# Side-chain substitutions in a minibinder for an actinomycete DUF2087 protein

A surface that mixes charged and hydrophobic groups poses a problem for any binder: covering its nonpolar patches also tends to strip water from neighbouring charges, which then need new partners. The site considered here, on a DUF2087 domain-containing protein from Actinomycetes, placed aromatic and aliphatic side chains beside glutamates, arginines and exposed loop backbone. Nothing was tested at the bench, and all structures and effects on binding were predictions of a model.

Target sequence, possibly one domain of the protein: MTAQSNFKKLVRARMEETGENYTTARAALLETRPSTDVLNDPREQAYAEHRTVVDRFLQGGRLTSWPSKRRTRAHLLLHLVTYFEPGRTYTEKQVNEILAALWQDYAFMRREMVEYGYLMRTADASTYCLATRAPDRAGTVLAAEAPAWEAMWLPGYLTS

Starting minibinder, 63 residues: MSEEEKRDKELVRLHIQMIAMNKAYSKLKREYESKGLPLNAPVLFDMRYDFRKKNRRFLELMQ

Predicted complex (target, then binder):
Amino acid sequence: MTAQSNFKKLVRARMEETGENYTTARAALLETRPSTDVLNDPREQAYAEHRTVVDRFLQGGRLTSWPSKRRTRAHLLLHLVTYFEPGRTYTEKQVNEILAALWQDYAFMRREMVEYGYLMRTADASTYCLATRAPDRAGTVLAAEAPAWEAMWLPGYLTS
Amino acid sequence: MSEEEKRDKELVRLHIQMIAMNKAYSKLKREYESKGLPLNAPVLFDMRYDFRKKNRRFLELMQ
């Protein structure tokens, strides 16, 4: 009784908000089921895990702090890759300007991206580019710390 | 407005947004497929992420 009463109230509330008749509003409310298929896509789950971590540390496009946990850092470093174009060469100044928009210690972030294998110094050490291939972490402790989204997204991004 | 009325209006608002998000997602995904663009593009996953957040909020309010 209470559950049926609540549902009918929601149908009527929708009628008031949309101007739909009862049958149409009811049919629309019964279409809530797309969510049942969400758990069957491991890429969506991996992205959701990644985005949730990143959102904890970004406000208005800027970092609020640099995380101490390695798993969390890995997520932020992966997010930083999205600010760079594959195949493009950057001067150190250009890299610093991109990163400075996010965090005042841009030199630290640049070194972390290089150490983690996402950014490469060119041979003359005056320019940078994204790695040409995703880092191979198999058989290392870093494999357990890498975001699941890395394996699902990064190889395709780097070859685009 | 009572707390129950606020809850019901929010449920309707969320549901309208969720339907619109699904339609926008399906349209953009079809566009990417037709153009041979990568389906792992973050914009497609952002749309699904935003949908999942609203779906979770909807279910919470129904309890």

In the starting model, the binder's first helix lay against target residues including L10, A13, A28 and L29. Its second helix met E44, Y47, R51, W149 and W153 of the target. Each candidate carried one substitution in the binder and was compared with the running best, initially the starting design.

## R52->M

Binder R52 formed a salt bridge with target E44 and a hydrogen bond to the backbone of target V38. R52->M likely left complex formation about unaffected, and it was not kept. Methionine packed against target V38 and L39, while binder R48 took over the backbone hydrogen bond. Nonpolar contact and this rearrangement may have offset the lost polar interactions.

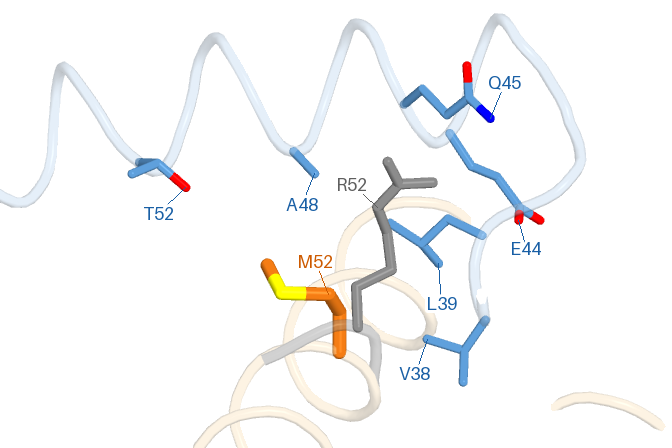
Binder R52->M near target V38, L39 and E44, with the old side chain in gray, the new one in orange and target residues in blue. Each close-up shows one of several predicted models, with close polar atoms joined by dashes; the text follows the consensus of the predictions, so the two can differ.

## D46->W

Binder D46 rested against target Y47, hydrogen-bonded to it and formed a salt bridge with target R51. For the D46->W variant, binding to the target probably deteriorated sharply. Tryptophan lay against both residues but made neither polar interaction, and the salt bridge from binder D50 to R51 also disappeared. A large ring was apparently a poor replacement for a carboxylate beside this arginine.

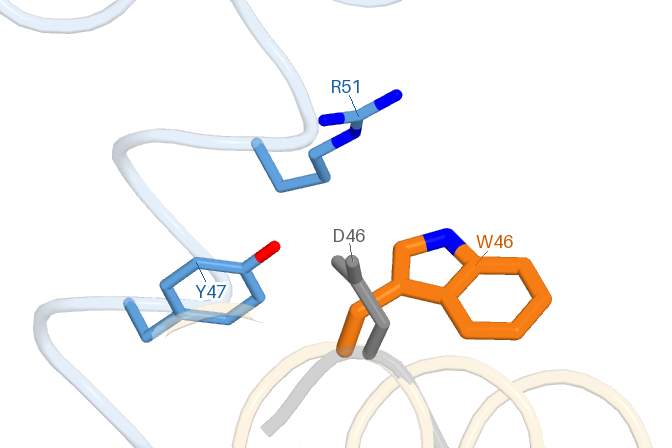
Binder D46->W with target Y47 and R51.

## F45->L

Binder F45 sat among target R43, E44, Y47 and W149. Introducing F45->L into the binder decreased its predicted affinity for the target. Leucine retained the aromatic neighbours but no longer reached R43 or E44, and binder D50 lost its salt bridge. Hydrophobicity alone seemed insufficient in a space that the broader phenyl ring had spanned.

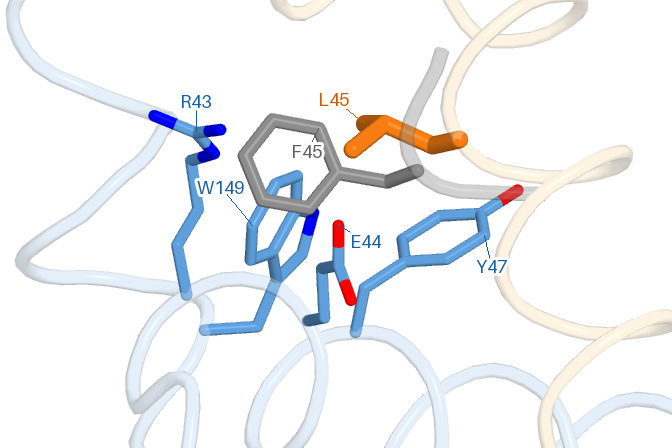
Binder F45->L with target R43, E44, Y47 and W149.

## P42->L

Binder P42, near the start of the second helix, touched target W153. P42->L likely favored complex formation, and this candidate became the running best. Leucine contacted target Y47 and W149 as well as W153, plausibly covering aromatic surface beyond the reach of proline. Elsewhere, binder Y49 moved its hydrogen bond from target T52 to D55. Binder D50 again lost its salt bridge, which suggested that this pairing was dispensable.

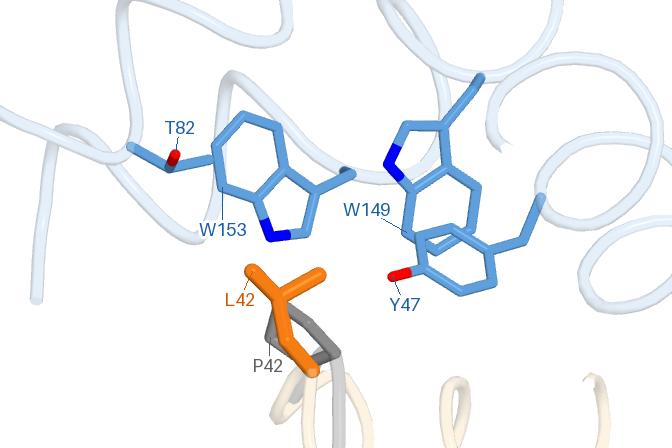
Binder P42->L with target Y47, T82, W149 and W153.

## R48->E

Binder R48 lay against target E44 and formed a salt bridge with it. For the R48->E variant, binding probably deteriorated severely. The model could not place the binder with confidence, so no new contacts could be assigned. Charge reversal would have set two carboxylates side by side, although loss of the arginine may itself have been enough.

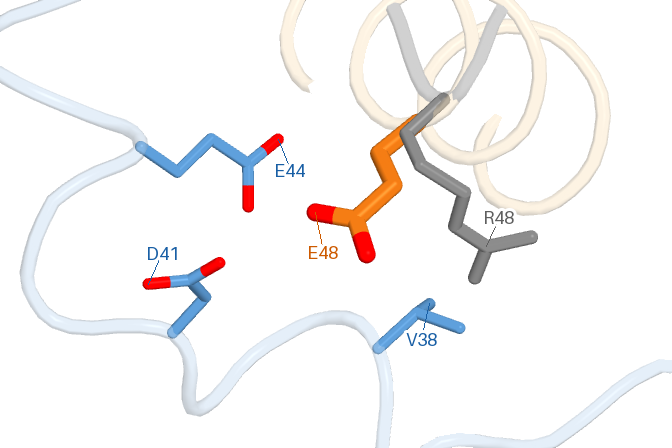
Binder R48->E with target V38, D41 and E44.

## Y49->H

Binder Y49 contacted target Y47, A48 and R51 and hydrogen-bonded to target D55. Introducing Y49->H lowered the predicted affinity. Histidine kept the same packing partners but made no bond to D55. Its smaller ring presumably covered less surface and could not reach as far as the tyrosine hydroxyl.

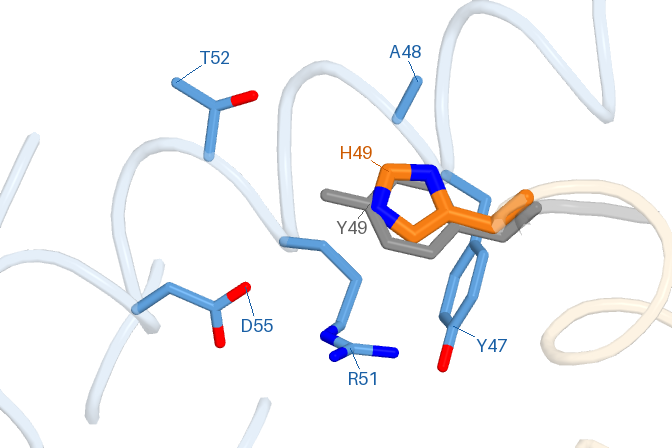
Binder Y49->H with target Y47, A48, R51 and D55.

## L59->Y

Binder L59 rested on P34 in a loop of the target. L59->Y likely made little difference to complex formation, and leucine was retained. Tyrosine touched the same proline, while contacts along the binder's first helix shifted. The position seemed to have room for a ring without offering it an additional partner.

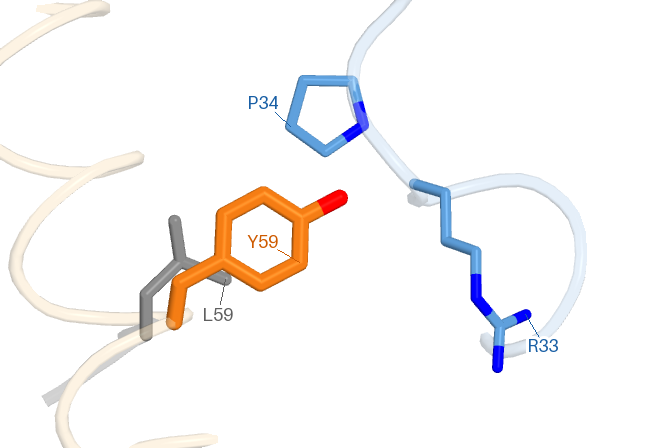
Binder L59->Y with target R33 and P34.

## F51->M

Binder F51 packed against T32 and V38 in the same target loop. For the F51->M variant, binding probably weakened. Methionine made no persistent contact with the target, and more distant interactions were lost, including those of binder L42 with target W153 and binder Y49 with target D55. The rigid ring may have helped to seat the whole helix in a way that a flexible chain could not.

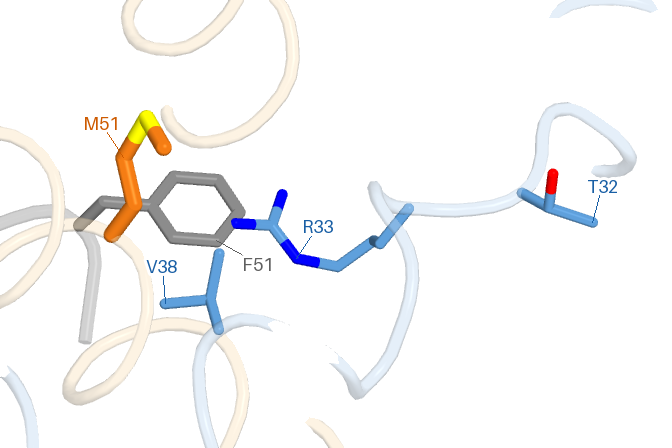
Binder F51->M with target T32, R33 and V38.

## Y49->K

In the running best, binder Y49 still lay across target Y47, A48 and R51, bonded to target D55. Introducing Y49->K greatly decreased the predicted affinity. No reliable binding geometry emerged, so any explanation remained tentative. Lysine might in principle have paired with D55, but it removed the ring and brought a positive charge close to R51.

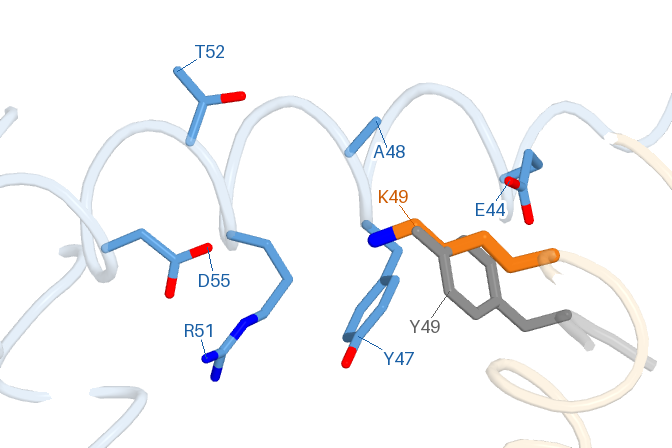
Binder Y49->K with target Y47, A48, R51 and D55.

## D46->S

The carboxylate of binder D46 engaged both target Y47 and target R51. D46->S likely disfavored complex formation. Serine hydrogen-bonded to R51, but neither it nor binder L42 now contacted Y47. Together with the larger penalty for tryptophan, this suggested that a small polar group could replace only part of what the charged aspartate supplied.

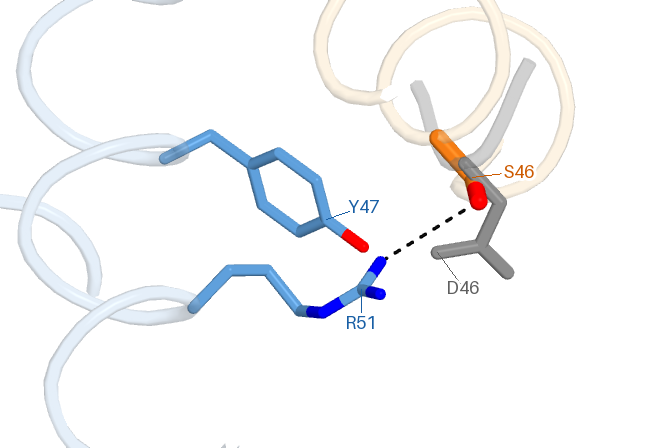
Binder D46->S with target Y47 and R51.

## R48->F

Binder R48 provided both packing and a countercharge for target E44. For the R48->F variant, binding probably deteriorated greatly. As with glutamate, the model found no dependable arrangement of the complex. Since phenylalanine is neutral, charge repulsion could not account for both results, and the missing arginine interaction was the likelier common cause.

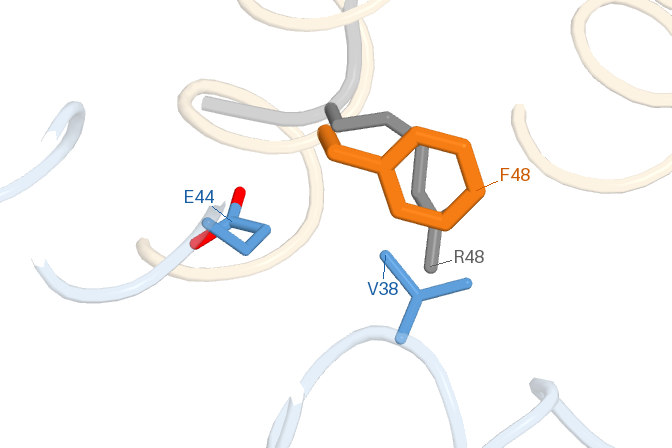
Binder R48->F with target V38 and E44.

## R48->K

The salt bridge from binder R48 to target E44 was made through a guanidinium group. Introducing R48->K reduced the predicted affinity, though less than glutamate or phenylalanine had. Lysine only grazed E44, and binder R52 lost contacts with target L39 and A48. Positive charge therefore seemed helpful but insufficient without the length and planar hydrogen-bonding group of arginine.

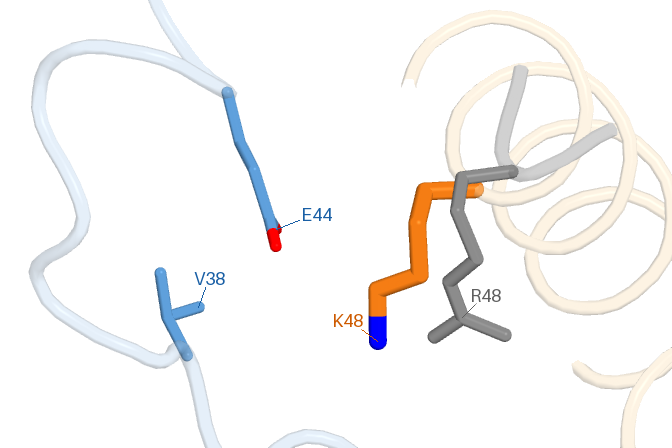
Binder R48->K with target V38 and E44.

## L42->M

Binder L42 contacted the aromatic cluster of target Y47, W149 and W153. L42->M likely disfavored complex formation. Methionine touched the same residues, so the contacts did not explain the decline. Branched leucine may have fitted more closely, or given up less conformational freedom on binding.

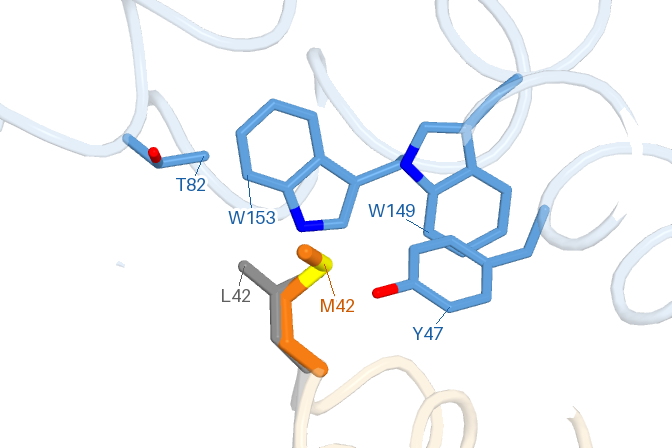
Binder L42->M with target Y47, T82, W149 and W153.

## L59->E

Binder L59 made a nonpolar contact with target P34. For the L59->E variant, binding probably persisted almost unchanged, and the running best stayed as it was. Glutamate had no lasting target contact, and binder F58 also left P34, but binder F51 came to touch it. Tolerance of both tyrosine and glutamate implied that position 59 contributed little.

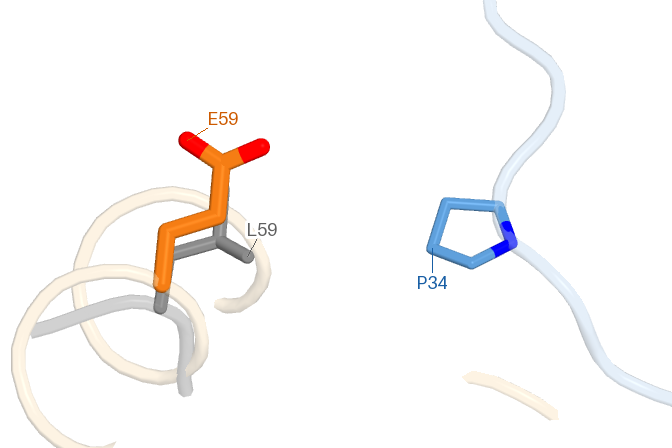
Binder L59->E with target P34.

## Y49->M

Binder Y49 combined ring packing on target Y47, A48 and R51 with a hydrogen bond to target D55. Introducing Y49->M decreased the predicted affinity. Methionine lay against target E44, Y47 and A48, engaging neither R51 nor D55. Alongside histidine and lysine, this result suggested that the site suited a large ring bearing a hydroxyl, although the two features were never separated.

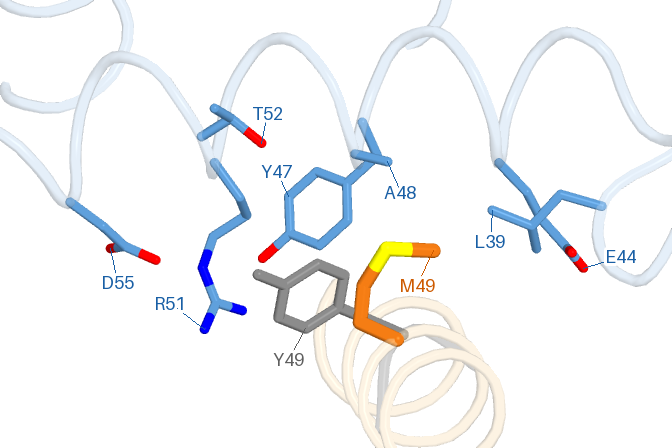
Binder Y49->M with target E44, Y47, A48, R51 and D55.

## F45->I

The ring of binder F45 spanned target R43, E44, Y47 and W149. F45->I likely disfavored complex formation strongly. Like leucine, isoleucine reached only Y47 and W149. In addition, binder L42 lost target W149 and binder Y49 lost its bond to target D55. Both aliphatic residues probably underfilled the site. Branching close to the backbone, which suits helices poorly, may have added to the cost, although leucine had been tried in an earlier background.

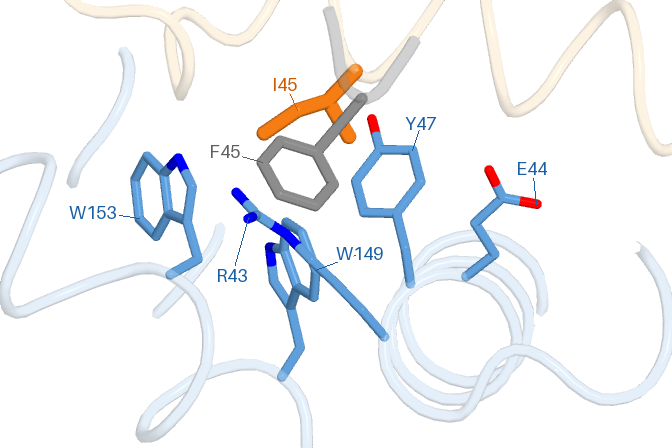
Binder F45->I with target R43, E44, Y47 and W149.

## R52->Y

In the running best, binder R52 lay against target L39, Q45 and A48 and hydrogen-bonded to the L39 backbone, without its original salt bridge. For the R52->Y variant, binding probably improved, and it became the running best. Tyrosine packed on L39 and A48, while binder M18 and N55 gained contacts with target T32 and V38, respectively. A rigid ring may have suited this nonpolar patch and settled the binder against the loop. The earlier neutral result with methionine had also suggested that charge was unnecessary here.

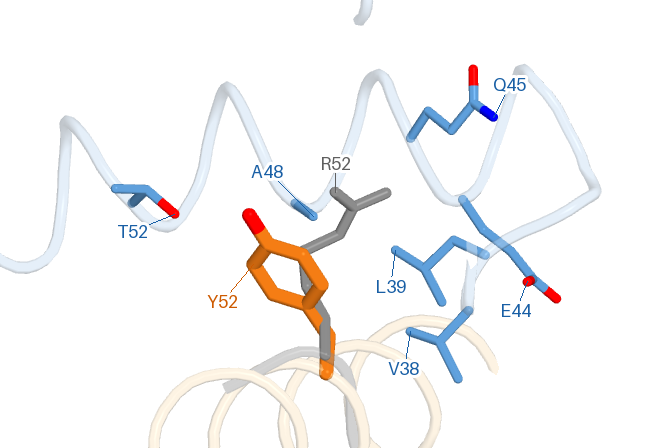
Binder R52->Y with target V38, L39, Q45 and A48.

## N55->R

Binder N55 fitted against target P34 and V38 and hydrogen-bonded to the backbone of target S35. Introducing N55->R lowered the predicted affinity. Arginine only brushed P34 and S35, while binder M18 and F51 lost target T32 and binder I19 lost target A28. The longer side chain probably could not reproduce the close backbone bond and may have eased the binder away from the loop.

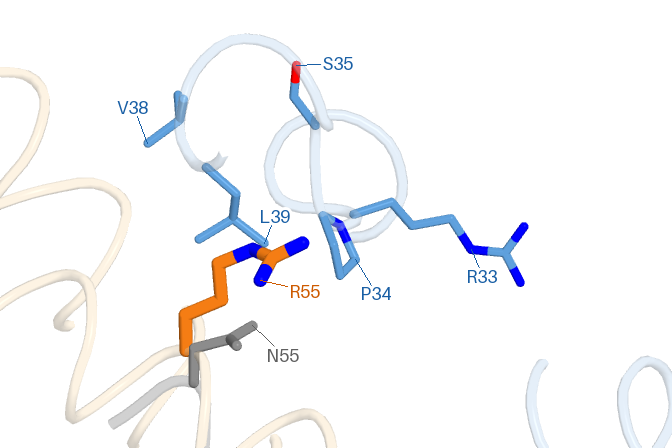
Binder N55->R with target P34, S35 and V38.

## The resulting design

The best design overall was P42->L + R52->Y, each substitution having improved the prediction in its own step. It was predicted to bind far better than the starting design, and its interface was modelled with confidence.

Final sequence: MSEEEKRDKELVRLHIQMIAMNKAYSKLKREYESKGLPLNALVLFDMRYDFYKKNRRFLELMQ

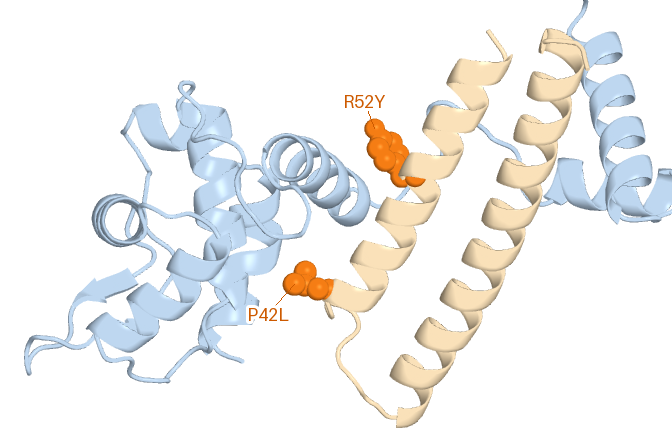
The final complex, with the target in pale blue, the binder in pale orange and the side chains changed by P42->L + R52->Y as orange spheres.

## What the target wanted from a binder

The predictions favored a mixed hydrophobic and charged face on the binder's second helix. Against the target's aromatic cluster of Y47, W149 and W153, they preferred leucine at binder position 42 and phenylalanine at 45. Beside these, they favored aspartate at binder position 46 for target Y47 and R51, arginine at 48 for target E44, and tyrosine at 49 lying across target Y47, A48 and R51 with its hydroxyl near D55.

Along the target's loop, the preferred binder residues were phenylalanine at 51 against T32 and V38, tyrosine at 52 against L39 and nearby A48, and a compact asparagine at 55 bonded to the S35 backbone. Binder position 59 was permissive. The first helix also made contacts, but its preferences went untested.

The predictions argued most strongly against removing the positive charge at binder position 48, or placing tryptophan at 46, lysine at 49 or isoleucine at 45. Even conservative replacements, such as lysine at 48 or methionine at 42, carried a predicted cost. The computed gains came from improving nonpolar packing while keeping the pairings with target E44 and R51 intact.